Side-chain requirements of a minibinder against a bacterial fasciclin-repeat protein

A protein surface built largely from loops rich in glycine and proline offers a binder few side chains to grip. Its polar groups are already satisfied by water, and a partner that covers them must repay the cost of displacing it. The site considered here, on a bacterial putative surface protein with fasciclin (FAS1) repeats, poses this problem, with two such loops lying among a mixture of charged and nonpolar residues.

The target sequence is: MSMKFRAFAASLTAAATLGLALPALANPMVGGAKMYESKPIAANASAAPNLTTLVAAVKAAGLVDTLAGPGPFTVFAPTNAAFDKLPAGTVDTLVKPENKEMLTHILTCHVAKGVITAENIMATVKRGNGMATIKTLGGCDLTAMVKDGMVMLKDPKGDVATVQTADVKQKNGMVHVIDTVLQPKM

The starting binder, a miniprotein of 63 residues with two helices, is: SSEYEKQLEHLKEWLKELEERIEVLKKEYEKEPSEEIRGEIQKNEKQASLVREWIEGVEKKLQ

All structures are models, and each verdict of stronger, weaker or unchanged binding comes from computation rather than measurement. Every design is made from the running best, initially the starting binder, and is compared with it. Mutations always refer to the binder.

The first design carries R21→T, in helix 1, and ranks worse than the start. A long, positively charged side chain gives way to a short, β-branched one that is generally less suited to a helix. Neither the starting binder nor this variant can be placed reliably on the target, however, so no contact accounts for the difference. The arginine stays.

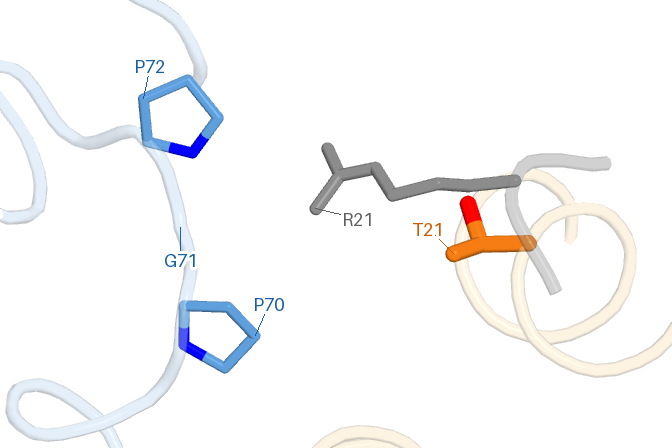
The R21→T site near target P70, G71 and P72, with the old side chain in gray, the new one in orange and the target's residues in blue. Each close-up shows one of several predicted models, with close polar atoms joined by dashes; a bond that most other predictions lack is treated as absent in the text.

Q47→Y, in helix 2, gives a poorer predicted binder. The mutation exchanges a flexible amide for a bulky aromatic ring. The position of the binder is uncertain both before and after, which leaves the result without a structural explanation, and the starting sequence remains the running best.

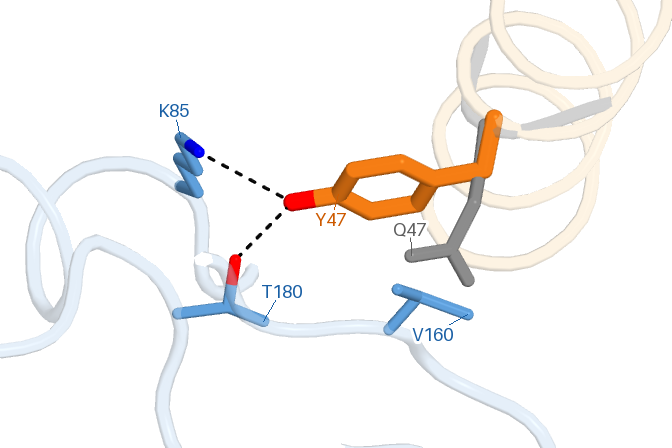
Q47→Y with target K85, V160 and T180, the old binder laid onto the new pose.

Y4→S, near the beginning of helix 1, is expected to help. The binder now adopts a credible position on the target, although its new S4 makes no consistent contact there. Removing the ring may make that arrangement easier to reach in this sequence, but the contacts do not show how. The design becomes the running best.

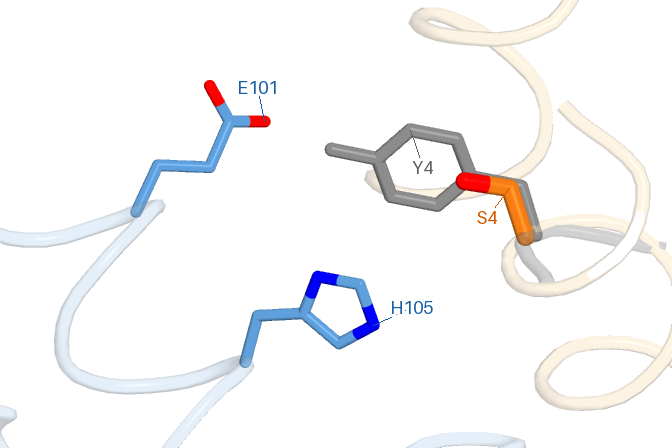
Y4→S with target E101 and H105.

The double mutation E3→Y/W14→F is predicted to boost binding greatly. Binder E3 lay against target P184 and K185 and formed a hydrogen bond to the K185 backbone. The tyrosine keeps that bond and rests against target H105, G139, C140, P156 and K185. Further along helix 1, the phenylalanine retains the tryptophan's contacts with target F73, K113 and L137 and adds G71. Elsewhere, binder L11 now meets target L137, and binder Q47 meets target F73.

A plausible reading is that tyrosine supplies a broader packing surface than glutamate, while the smaller ring at position 14 lets both helices settle closer to the target's nonpolar residues. Because the mutations arrive together, neither can be credited alone. Both are carried forward.

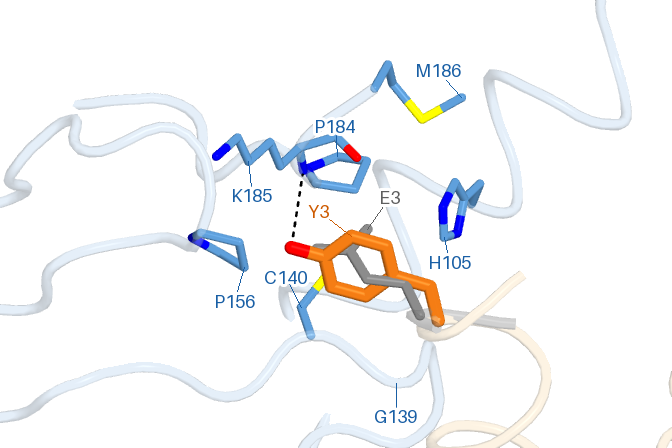
E3→Y with target H105, G139, C140, P156, P184, K185 and M186.

With H10→F, in helix 1, the design ranks far worse. The histidine lay against target K135 and G139 and hydrogen-bonded to the backbone of T136. Phenylalanine touches target A112, K113, K135, T136 and L137, but its ring has no polar atom with which to keep that bond. Its neighbours also rearrange: binder E13 moves its salt bridge from target K135 to K113, and binder F14 loses target L137. Binder Q7 gains a hydrogen bond to the target L137 backbone and binder W54 reaches target L63, yet these additions evidently do not compensate. Broader packing seems a poor substitute for a well-placed polar ring, and H10 is retained.

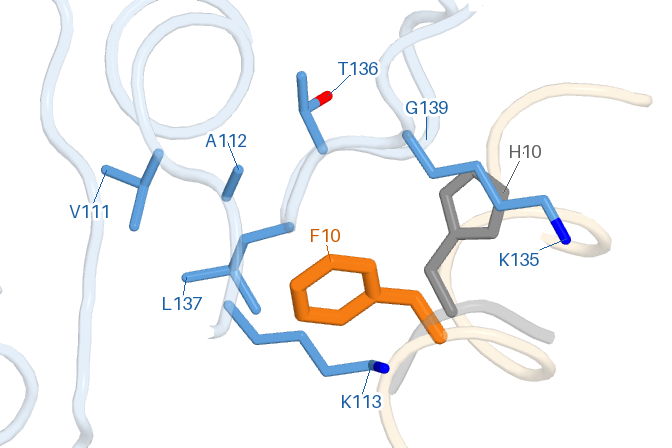
H10→F with target V111, A112, K113, K135, T136, L137 and G139.

Q47→N is expected to hurt severely. In the running best, binder Q47 hydrogen-bonds to the backbone of target T66 and G71 while lying against G69, P70 and F73. Asparagine has the same amide on a side chain shorter by one methylene, and with it the binder no longer has a dependable placement. The likely inference is that the amide needs the full reach of glutamine to engage the target's main chain.

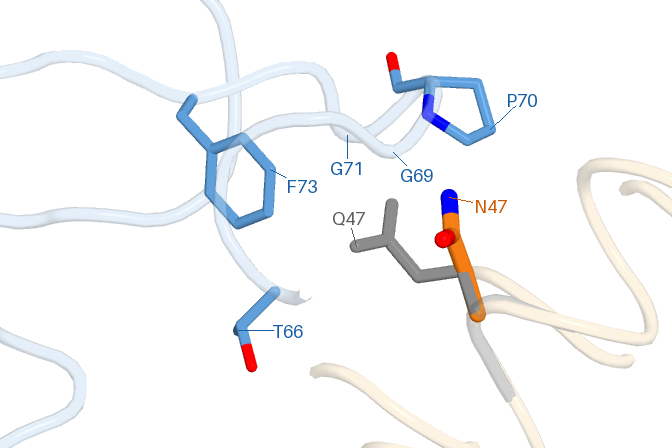
Q47→N with target T66, G69, P70, G71 and F73, the variant laid onto the earlier design's pose.

The pair Q7→Y/E13→D yields a much poorer predicted binder. Beforehand, binder Q7 sat against target G138, and binder E13 formed a salt bridge with target K135. Afterwards the complex is too uncertain for contacts to be assigned. A tyrosine may be too large to lie so close to a glycine loop, and an aspartate may be too short to reach the lysine, but this design cannot separate the two effects. Neither mutation is kept.

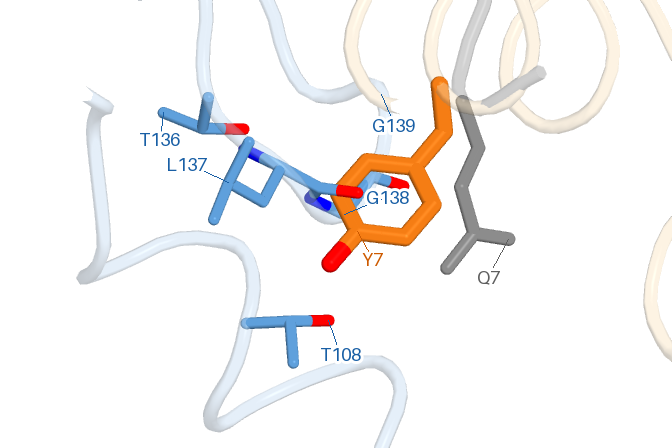
Q7→Y with target T108, T136, L137, G138 and G139, the variant laid onto the earlier design's pose.

S4→Y, which restores the starting residue, ranks better. Where the serine had no lasting contact, the tyrosine just grazes target E101, and binder Q7 gains a hydrogen bond to the backbone of target L137. So light a touch hardly explains the gain, which may instead reflect a small adjustment of helix 1. Serine was preferred in the starting sequence, whereas tyrosine is preferred alongside binder Y3 and F14, so the value of position 4 appears to depend on its context. This design becomes the running best.

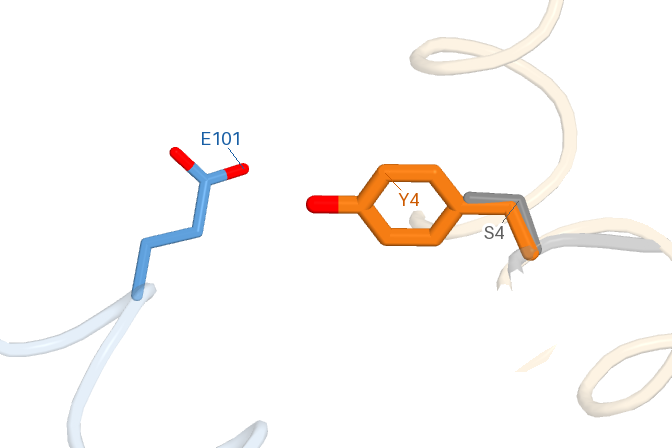
S4→Y with target E101.

R21→H is predicted to diminish binding sharply. The arginine donated a hydrogen bond to the backbone of target G71, whereas the shorter histidine finds no regular partner. The loss extends to its neighbours: binder F14 leaves target G71, and binder Q47 gives up both its bond to the target T66 backbone and its contact with F73. This suggests that the arginine helps to hold the target loop against both helices, and it stays in place.

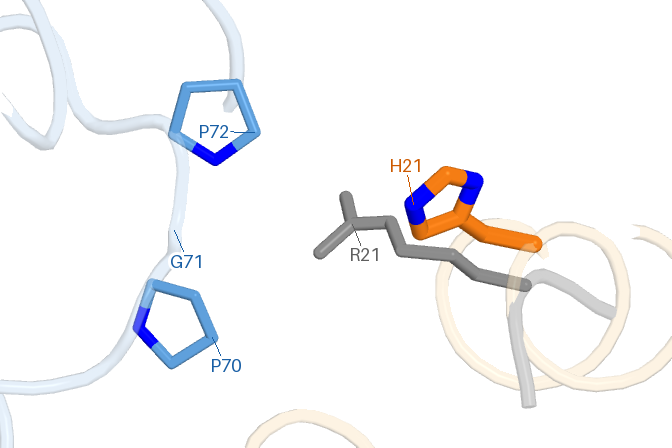
R21→H with target P70, G71 and P72.

Near the end of helix 2, K61→G produces a design that ranks far worse. The lysine lay along target E101 and formed a salt bridge with it, and glycine, having no side chain, keeps no stable contact. On the other helix, binder K6 ceases to pack against target D141, and binder Q7 loses its bond to the target L137 backbone. The missing charge pair is the simplest explanation, although glycine may also loosen the end of the helix. The running best is unchanged.

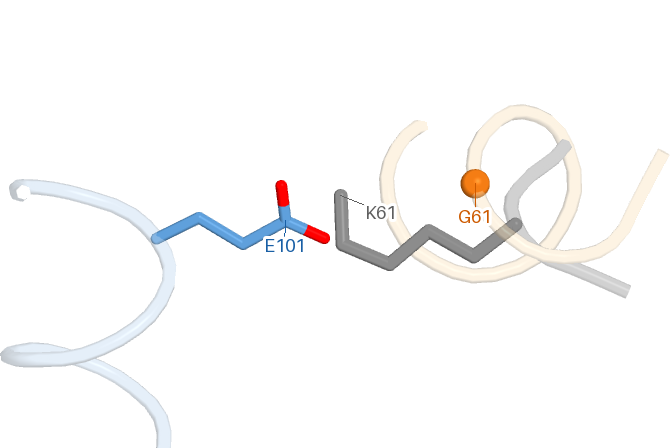
K61→G with target E101.

Together, Y3→Q/Q47→M are expected to hurt a great deal. Binder Y3, which in the running best rests on target H105 and C140, is replaced by a glutamine that touches target P184 instead. Methionine at position 47 preserves the packing against target G69, P70 and F73 but cannot reproduce the amide's bonds to the T66 and G71 backbone. Binder H10 trades the target T136 backbone for a hydrogen bond to D141, binder E13 gains a salt bridge with target K113, and binder L50 leaves target D65. Either the lost aromatic packing or the lost backbone bonds could be responsible, and both mutations are discarded.

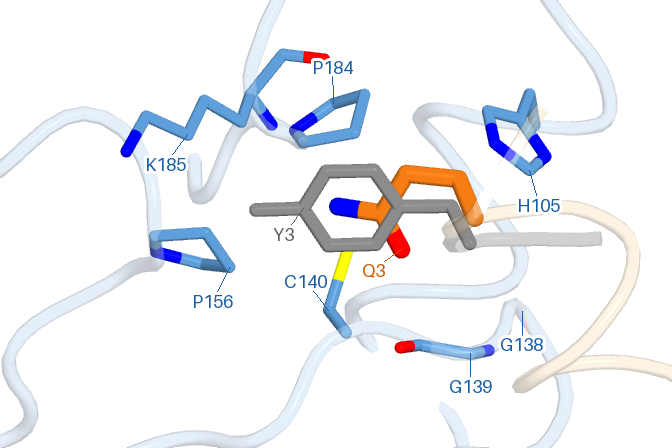
Y3→Q with target H105, G138, G139, C140, P156, P184 and K185.

Q47→V makes a far poorer predicted binder. Valine is short, branched and nonpolar, with no means of replacing the glutamine's hydrogen bonds to target T66 and G71, and the variant has no well-defined position on the target. Taken with the tyrosine, asparagine and methionine designs, the result is consistent with a need for both the length and the amide of glutamine, which is retained.

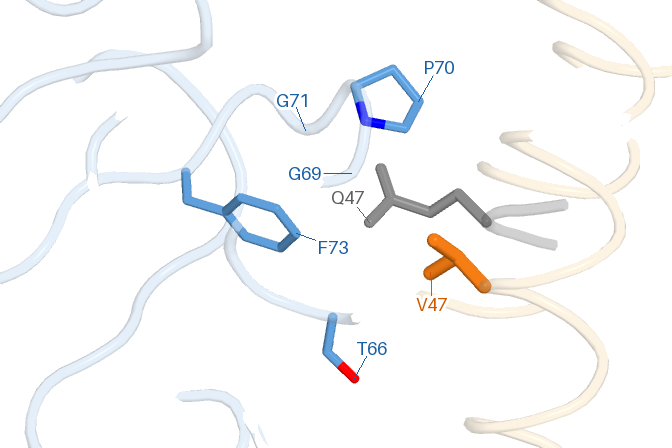
Q47→V with target T66, G69, P70, G71 and F73.

The single mutation Q7→L is predicted to diminish binding greatly. Binder Q7 lay across target G138 and G139 and hydrogen-bonded to the L137 backbone, whereas the leucine variant cannot be placed with any assurance. Leucine is of broadly similar size, so the loss probably reflects its missing polar group or its branched shape. A preference for a slender amide would also fit the earlier design containing tyrosine here. The glutamine stays.

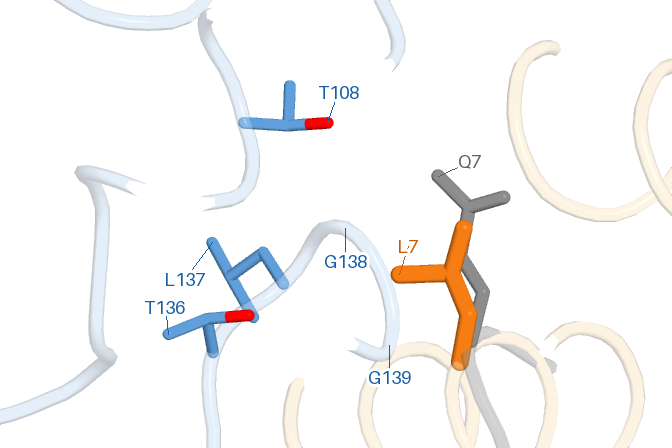
Q7→L with target T108, T136, L137, G138 and G139, the variant laid onto the earlier design's pose.

R21→K ranks far worse than the running best. The positive charge survives, but the lysine only brushes target G71, where the arginine bonded to the backbone. Charge alone therefore seems insufficient. Threonine, histidine and lysine all lack the reach and the planar array of hydrogen-bond donors that arginine provides, which may be why none of them matches it.

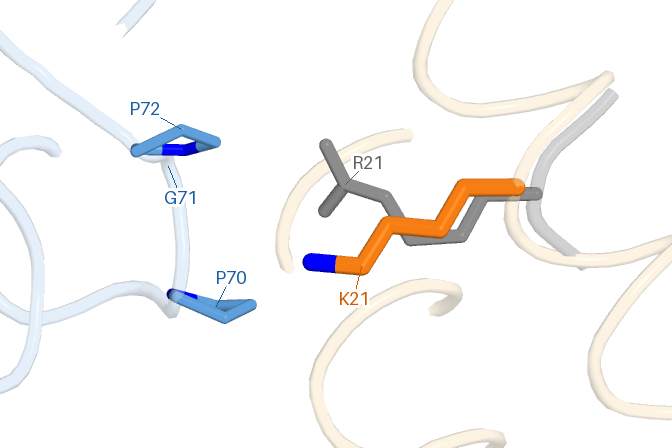
R21→K with target P70, G71 and P72.

L18→F, in helix 1, is expected to hurt substantially. The leucine made only glancing contact with target G71, while the phenylalanine packs against it, so the contacts do not explain the decline. The larger ring might crowd the target loop or disturb the packing between the binder's helices, but this is conjecture. The leucine is kept.

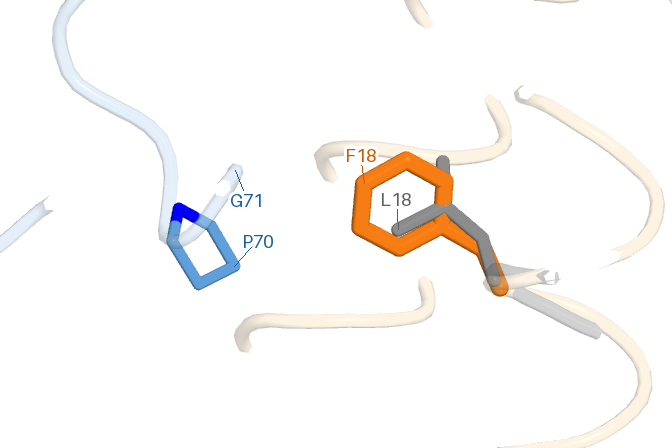
L18→F with target P70 and G71.

The best design overall is the one obtained with S4→Y, and it ranks far better than the start. Because position 4 has returned to tyrosine, it differs from the starting binder only by E3→Y/W14→F, and its interface is predicted with confidence.

Its sequence is: SSYYEKQLEHLKEFLKELEERIEVLKKEYEKEPSEEIRGEIQKNEKQASLVREWIEGVEKKLQ

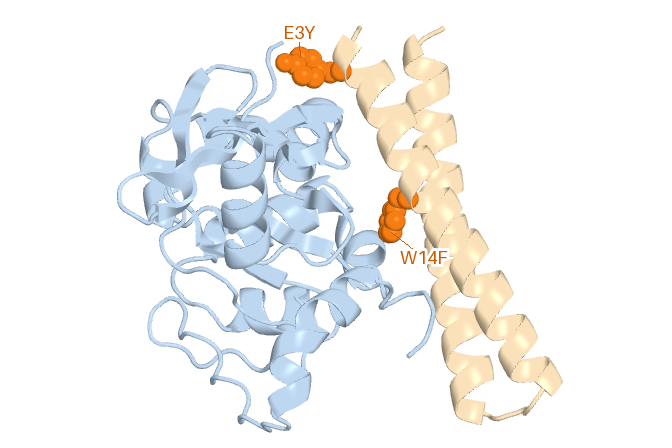
The whole final complex, with the target in pale blue, the binder in pale orange and the side chains that differ from the start, Y3 and F14, as orange spheres.

Above all, the predictions favor a binder whose polar side chains reach the target's exposed backbone. Binder Q47 and R21 serve the stretch from target T66 to G71, while binder Q7 and H10 serve target L137 and T136. Nonpolar packing complements these bonds, with binder L11, F14 and W54 gathered around target L137, F14 also against target F73, and binder Y3 on target H105 and C140. Tyrosine at position 3 and phenylalanine at position 14 are supported as a pair, and the preference at position 4 varies with the surrounding sequence. Complementary charges complete the modelled interface, pairing binder K6, E13, E17 and K61 with target D141, K135, K113 and E101, respectively, although of these only K61 is tested alone.

The predictions disfavor shortening the backbone-binding side chains or making them nonpolar, even through exchanges as conservative as glutamine to asparagine or arginine to lysine. They also disfavor glycine at binder position 61 and phenylalanine at position 18. On this surface, additional packing appears to be rewarded only when the hydrogen bonds to the target's main chain are preserved, and even then it is no guarantee of a better predicted binder.